The target was methylmalonyl-CoA mutase, possibly a single domain of it.

Target sequence: MSEDSTRNVRCLVAKVGLDGHDRGAHVITRAFRDAGFEVIYSGLHKAPDEIVQAAVQEDVDVLGISILSGAHNTLVPKIIEGLAEYDAAEDTLVIVGGIIPDEDRADLEAAGVDAIFGPGTPMADTISFIESNAPHRD

Starting nanobody, numbered sequentially along the chain: QVQLVESGGGLVQPGGSLRLSCAASGFTDSIIRMNWYRQVPGQGLEWVTSISNNGLADYADSVKGRFTVSRDNPKSTVSLQMNSLKPEDTGVYYCMAKARRLRSKVHWGQGTQVTVSS

Predicted starting complex, target first:
């Protein structure tokens, strides 16, 4: 019998910038937990370096960034650069959710975002993407 | 090393259809997303569609219901079926792939021209 090498995916759900609305983040957190993921929620109004420290300290497999403020072109690259400073960027699946203008998608993917999901993406599809792509390292 | 080669472009009348293909080679890591972008004359690069390695697809509003992206992971190919083409769909269509390990680099194809004109 294989040993218990399969572990729960650990996700950090982050609200970045001045966005004061966290109801959607709690819905996402609940859905991810129901799917079997271990979920940490960052809370509101976190700066990029606070998000990076939480992701590194918790050794997360997935960072889900929720952006409703429109500051994605600045804040998301800062977070990814911060992950790289701790050698965590290649071991962390980075997902951005929210309304991202079509013209900004290529730059975000080049900066290191692994997927961008709009507000109409069913939660089950986001969960399936994580199950397929989250790192499975011991 | 990683190469993306687009094909299937051409001249088509409004209301017509084309099927684009993108063949990927040279991977040392899994491709997590494959994308179609287009360069419309006089405009910047415009995202058209993405498809993830689990088959999940997303579309720009301007092409929803008309374009369908599909992916064959064993063959490392992505296809774009374009129906009900309009003159504003004219442009150079590029395939772009993002592999997991090269987070700061994306790979672009050379592009294939689509011209929708009566």
């Amino acid at each position: 019998m294989s040993e218990d090498s399969t572990r729960n995916v650990r996700c950090l759900v982050a609200k970045v910038g001045l966005d004061g609305h966290d109801r959607g983040a709690h819905v996402i957190t609940r859905a991810f937990r129901d799917a079997g993921f271990e979920v940490i929620y960052s809370g509101l109004h976190k700066a990029p370096d606070e998000i990076v420290q939480a992701a590194v300290q918790e050794d997360v497999d997935v960072l889900g960034i929720s952006i409703l403020s429109g500051a994605h072109n600045t804040l998301v690259p800062k977070i990814i650069e911060g992950l790289a400073e701790y050698d965590a960027a290649e071991d962390t699946l980075v997902i951005v959710g929210g309304i991202i203008p079509d013209e900004d998608r290529a730059d975000l993917e080049a900066a290191g975002v692994d997927a961008i999901f709009g507000p109409g993406t069913p939660m089950a599809d986001t969960i399936s993407f994580i199950e397929s792509n989250a790192p499975h390292r011991d | 090393q990683v190469q993306l080669v687009e094909s299937g472009g051409g001249l088509v009348q409004p209301g017509g259809s084309l099927r684009l293909s993108c063949a990927a080679s040279g991977f040392t890591d899994s491709i997590i997303r494959m994308n179609w972008y287009r360069q419309v004359p006089g405009q910047g690069l415009e995202w058209v569609t993405s498809i993830s390695n689990n088959g999940l697809a997303d579309y720009a509003d301007s092409v929803k219901g008309r374009f369908t992206v599909s992916r064959d992971n064993p063959k490392s190919t992505v296809s774009l079926q374009m129906n009900s083409l309009k003159p504003e769909d004219t442009g150079v269509y590029y395939c772009m792939a993002k592999a997991r390990r090269l987070r700061s680099k994306v790979h672009w194809g050379q592009g294939t021209q689509v011209t929708v004109s009566s």

All structures and effects on binding described here were computed, not measured.

## Trial 1: Arg33 and Arg100

The binder with p.Arg33Tyr/p.Arg100Thr was a weaker predicted hit than the starting design. Arg33 in CDR1 had formed a salt bridge with target Glu109 and touched Ala115, though near the like-charged Arg105. Arg100 in CDR3 had hydrogen-bonded to the backbone of target Asn133. The variant could not be placed reliably, and neither mutation could be singled out.

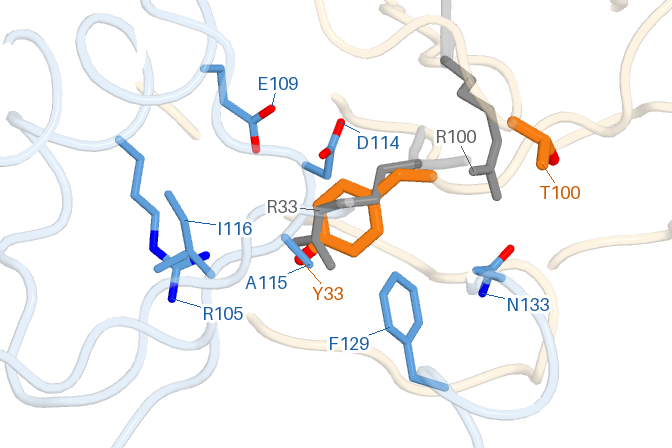
p.Arg33Tyr/p.Arg100Thr near target Arg105, Glu109 and Asn133, with old side chains gray, new ones orange and target residues blue. Throughout, dashed lines are the polar contacts of just the one model drawn; the discussion ignores those that don't recur across predictions.

## Trial 2: Asn54

Predicted binding with p.Asn54Asp worsened. Asn54 in CDR2 had hydrogen-bonded to Ser128 on a target helix. No dependable pose emerged, but the site may have preferred a neutral amide to a charged group.

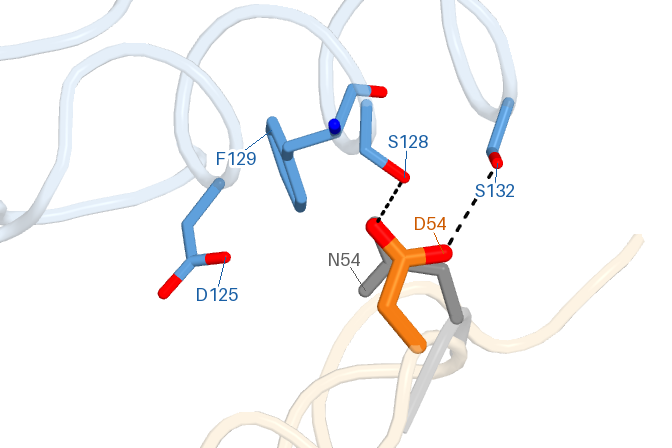
p.Asn54Asp beside target Asp125, Ser128 and Phe129.

## Trial 3: Val106

For the p.Val106Asp variant, modelled binding to the target deteriorated. Val106 in CDR3 had rested against target Ala110. The new pose was uncertain, but a carboxylate would plausibly be a poor partner for that nonpolar methyl group.

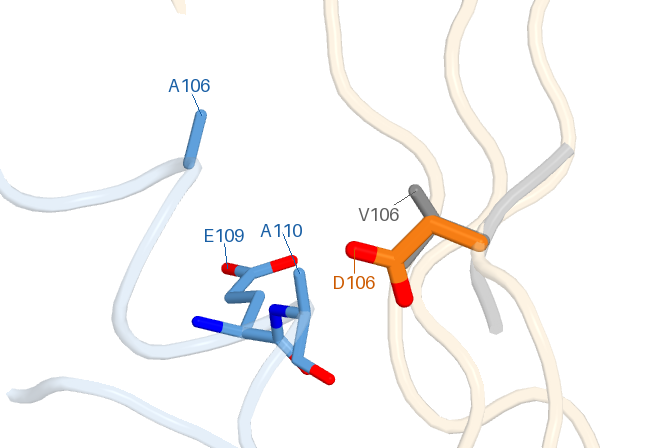
p.Val106Asp near target Ala106, Glu109 and Ala110, with the variant laid onto the earlier design's pose.

## Trial 4: Ile32 and Arg103

One would expect the p.Ile32Tyr/p.Arg103Gly variant to bind more weakly than the best design so far. Ile32 in CDR1 had lain against target Asp114 and Asn133, and Arg103 in CDR3 against target Ala89. Without a trustworthy pose, added bulk at one site could not be separated from the lost side chain at the other.

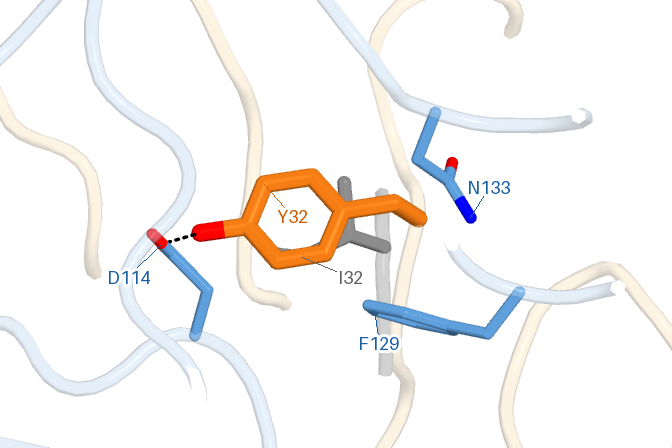
p.Ile32Tyr near target Asp114, Phe129 and Asn133.

## Trial 5: Arg33 and Ser52

Set against the best design so far, p.Arg33Trp/p.Ser52Thr was inferior in predicted binding. The mutations replaced the arginine paired with target Glu109 and added a methyl group to a CDR2 serine that touched target Phe129. The complex was too uncertain to show which mattered.

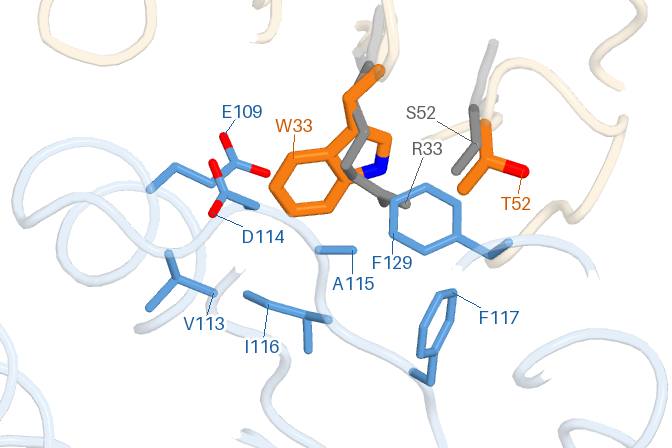
p.Arg33Trp/p.Ser52Thr near target Glu109, Ala115 and Phe129.

## Trial 6: Asn54

The mutation p.Asn54Arg seemed to hurt predicted binding. It replaced the amide bonded to target Ser128 and left no reliable pose. With both charges now disfavored, the compact, neutral asparagine appeared to suit this site.

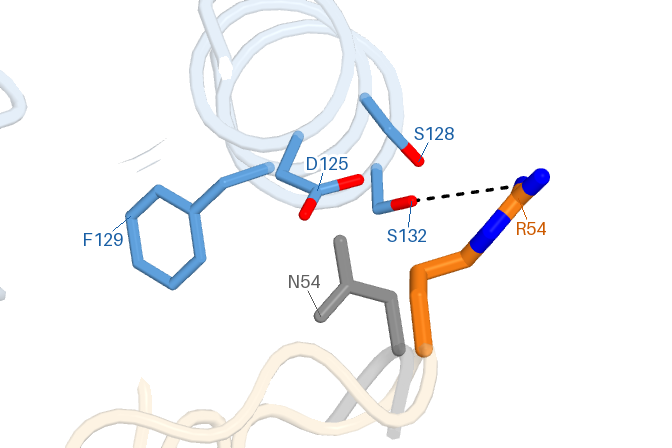
p.Asn54Arg beside target Asp125, Ser128 and Ser132.

## Trial 7: Asn35 and Arg101

The binder with p.Asn35Tyr/p.Arg101Lys was a weaker predicted hit than the best design so far. Asn35 in CDR1 had hydrogen-bonded to target Glu109, while Arg101 in CDR3 had only grazed target Glu90. Crowding by tyrosine was possible, but the pose was unresolved and neither mutation was isolated.

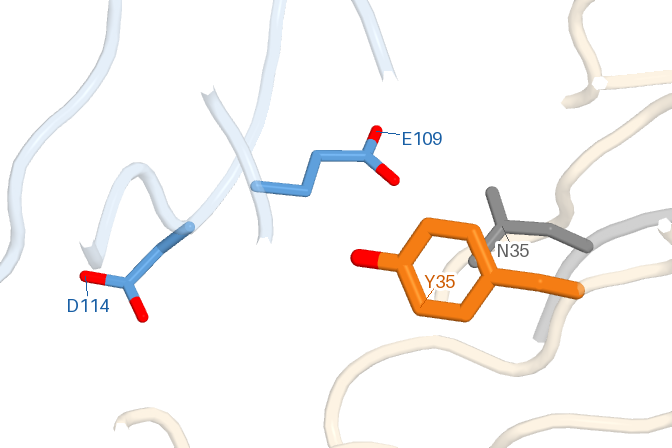
p.Asn35Tyr near target Glu109 and Asp114.

## Trial 8: Ile32

Computed binding with p.Ile32Ala worsened. The variant had no convincing pose, but alanine was probably too small to reproduce isoleucine's fit against target Asp114 and Asn133.

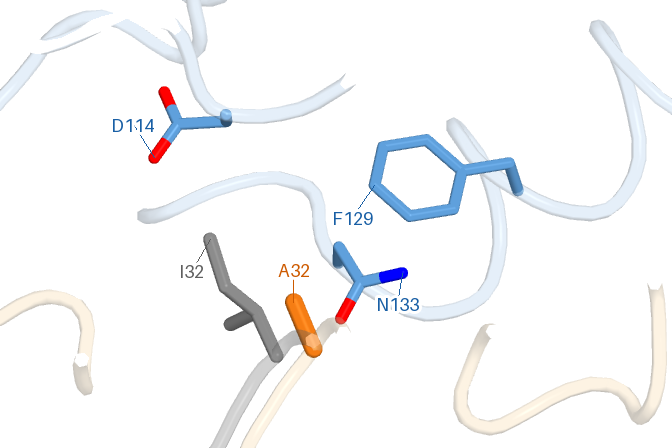
p.Ile32Ala near target Asp114, Phe129 and Asn133.

## Trial 9: Leu56 and Lys98

For the p.Leu56Phe/p.Lys98Arg variant, predicted binding improved. In CDR2, Leu56 had touched only target Asp125, whereas Phe56 also reached Phe117 and Thr121. In CDR3, Lys98 had simply lain against target Glu109, Gly112 and Asp114. Arg98 hydrogen-bonded to the backbone of Gly112 and Val113 and formed a salt bridge with Asp114. Binder Ile32 and Asn54 also gained contact with target Phe129.

The broader ring and arginine's extra hydrogen-bond donors could each have helped. Both mutations were carried forward.

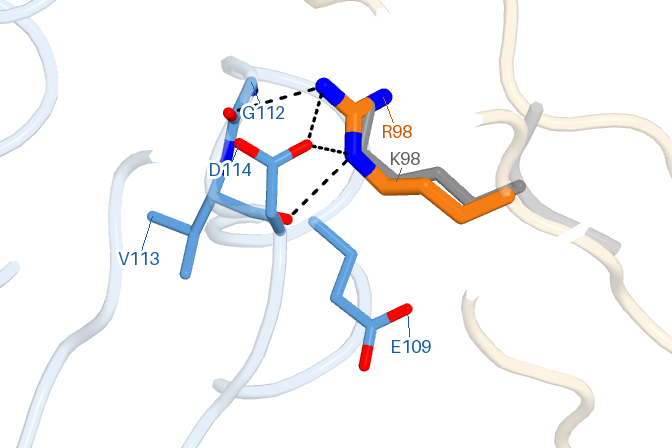
p.Lys98Arg beside target Glu109, Gly112, Val113 and Asp114.

## Trial 10: Val106

One would expect the p.Val106Leu variant to bind more tightly than the best design so far. Leucine kept valine's contact with target Ala110 and extended to Glu109, suggesting that a longer nonpolar side chain covered this helix better.

Elsewhere, binder Arg98 switched its salt bridge from target Asp114 to Glu109. Binder Asp61 gained a backbone hydrogen bond with target Asp102, despite their like charges, while binder Asn35 and Tyr37 lost hydrogen bonds. Leu106 was retained.

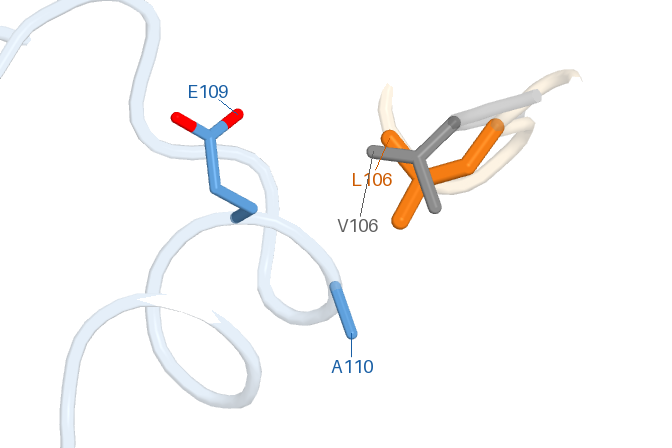
p.Val106Leu beside target Glu109 and Ala110.

## Trial 11: Leu102

Set against the best design so far, p.Leu102Tyr was about equal in predicted binding. Leu102 in CDR3 had merely brushed target Glu90, and tyrosine made no lasting contact, so the position appeared peripheral. Leucine stayed.

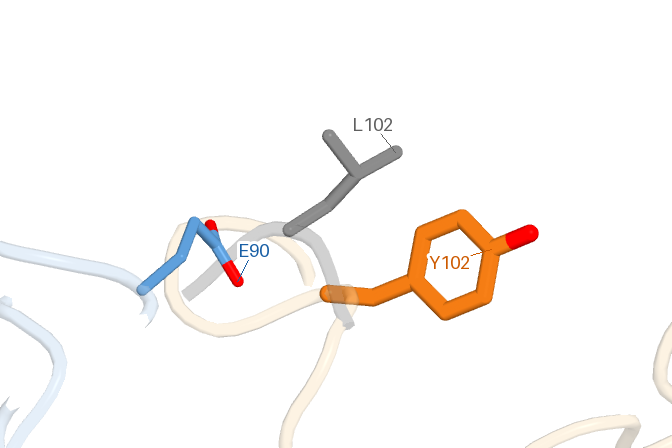
p.Leu102Tyr near target Glu90.

## Trial 12: Asn35

The mutation p.Asn35Asp seemed to hurt modelled binding. Asn35 had by now only marginal contact with target Glu109, but aspartate put a negative charge beside it. Binder Met96, Arg98 and Leu106 lost their contacts with that glutamate, although Arg33 and Tyr37 gained new ones. Repulsion probably disturbed this cluster.

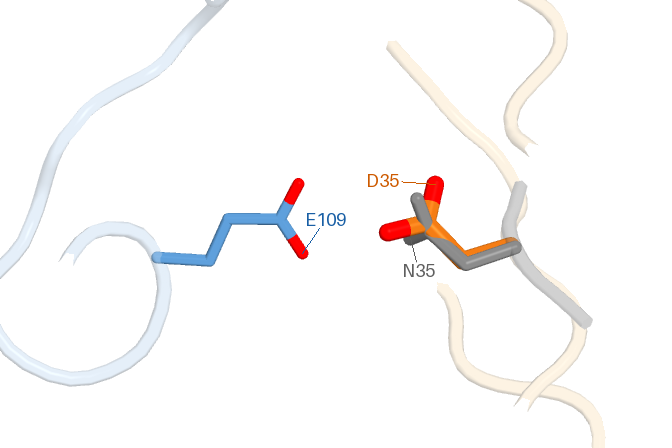
p.Asn35Asp beside target Glu109.

## Trial 13: Arg33

The binder with p.Arg33Trp was a stronger predicted hit than the best design so far. Arg33 had paired with target Glu109 and hydrogen-bonded to the backbone of Val113 and Asp114. Tryptophan still hydrogen-bonded to Glu109 and laid its ring along Asp114, Ala115 and Ile116, where a target loop entered a strand. It apparently combined a polar anchor with broader nonpolar coverage.

Binder Arg98 regained its salt bridge with target Asp114, and binder Tyr37 its bond to the target Ala106 backbone, while Asn54 and Leu106 lost some contacts. Trp33 was carried forward. The loss in trial 5 may therefore have reflected Thr52 or the earlier background.

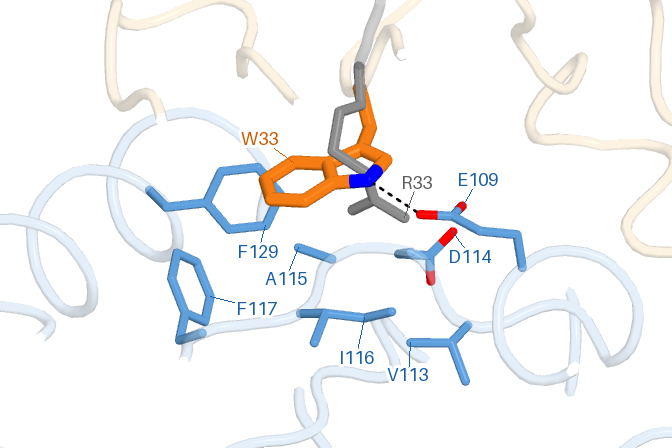
p.Arg33Trp beside target Glu109, Asp114, Ala115 and Ile116.

## Trial 14: Asp58 and Arg103

Predicted binding with p.Asp58Glu/p.Arg103Asn worsened sharply. Glu58 in CDR2 kept aspartate's salt bridge with target Arg105 and added a hydrogen bond to the Gly118 backbone. Arg103 had bonded to the backbone of target Ala89, Thr92 and Gly112 and paired with Asp114, whereas asparagine only skimmed Glu90.

The pose shifted, and binder Trp33 lost target Glu109, Ala115 and Ile116. Removing the arginine's network was a plausible cause, though this pair alone could not establish it.

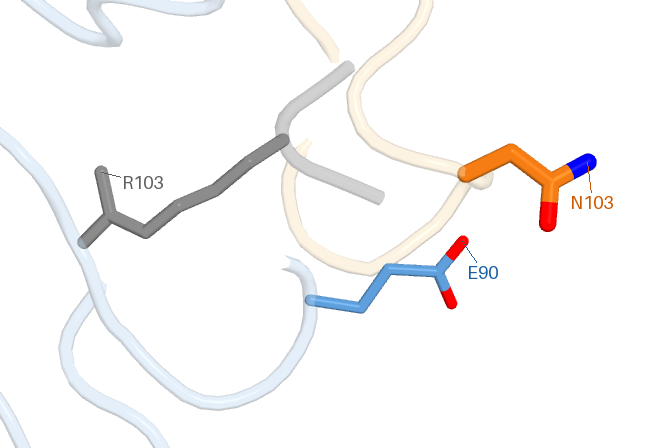
p.Arg103Asn near target Glu90, with the old binder laid onto the new pose.

## Trial 15: Arg100

For the p.Arg100Ala variant, predicted binding deteriorated. The hydrogen bond to the target Asn133 backbone disappeared, and alanine made no steady contact. Binder Arg98 also lost its bond to target Gly112, and binder Arg103 its salt bridge with target Asp114, suggesting that Arg100 helped position CDR3.

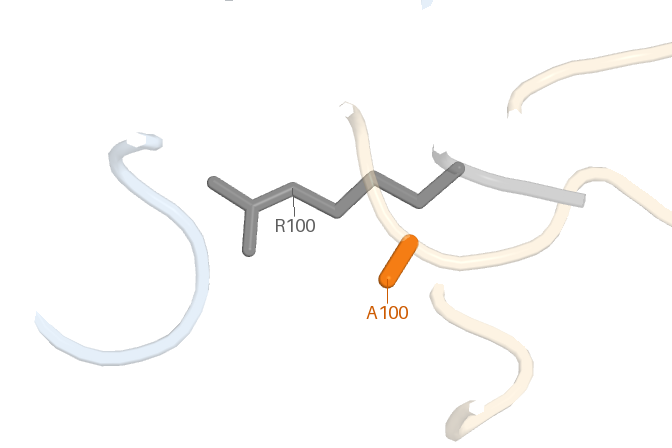
p.Arg100Ala, with the old binder laid onto the new pose and no target residue close enough to draw.

## Trial 16: Asp58

One would expect the p.Asp58Glu variant to bind more weakly than the best design so far. Glutamate kept the salt bridge with target Arg105 and reached Phe117 and Gly118, while binder Arg98 lost its bond to the target Gly112 backbone. These contacts did not clearly explain the decline. It was smaller than in trial 14, implicating p.Arg103Asn in the larger loss there.

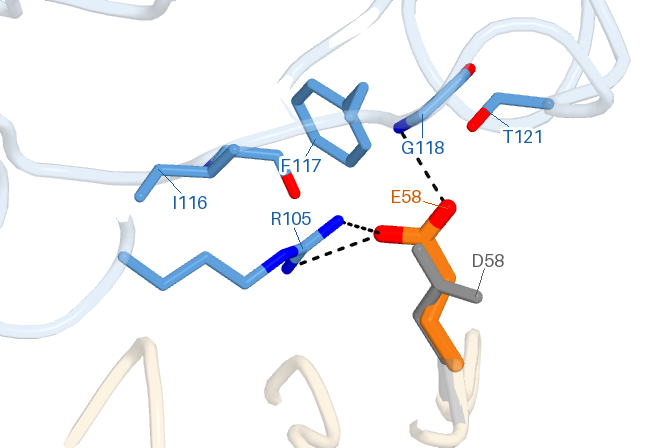
p.Asp58Glu near target Arg105, Phe117 and Gly118.

## The best design and the target's preferences

The best design, from trial 13, carried p.Arg33Trp/p.Leu56Phe/p.Lys98Arg/p.Val106Leu. Its interface was modelled with confidence, and its predicted binding was far better than that of the starting design.

Final sequence: QVQLVESGGGLVQPGGSLRLSCAASGFTDSIIWMNWYRQVPGQGLEWVTSISNNGFADYADSVKGRFTVSRDNPKSTVSLQMNSLKPEDTGVYYCMARARRLRSKLHWGQGTQVTVSS

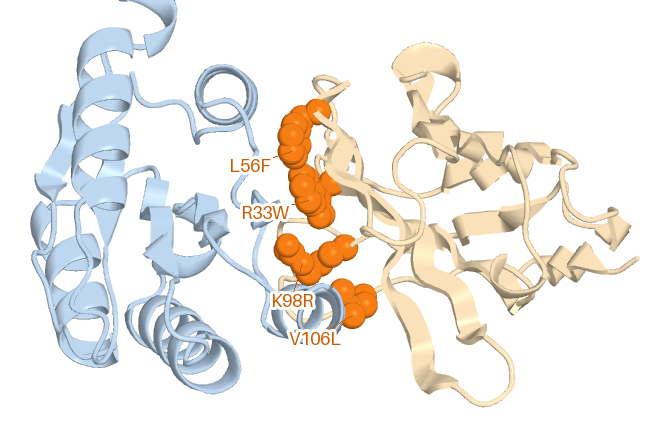
The final complex, with the target pale blue, the binder pale orange and side chains differing from the start as orange spheres.

The predictions favored large nonpolar side chains at binder position 33, where tryptophan covered target Asp114 to Ile116 and bonded to Glu109, and at 106, with leucine against target Ala110. Phenylalanine at 56, against target Phe117, was favored jointly with arginine at 98. Arginines at 98, 100 and 103 anchored CDR3 to the target backbone, with 98 and 103 also pairing with Asp114.

They also favored keeping binder Ile32 against target Phe129 and Asn133, neutral asparagines at 35 and 54, and the short Asp58 opposite target Arg105. Framework Tyr37 and Trp47 contacted the helix bearing that arginine but went untested, and binder position 102 offered little. The mutations to avoid, by these predictions, were aspartate at 35 or 106, either charge at 54, a longer acid at 58, and shortening Ile32, Arg100 or, probably, Arg103.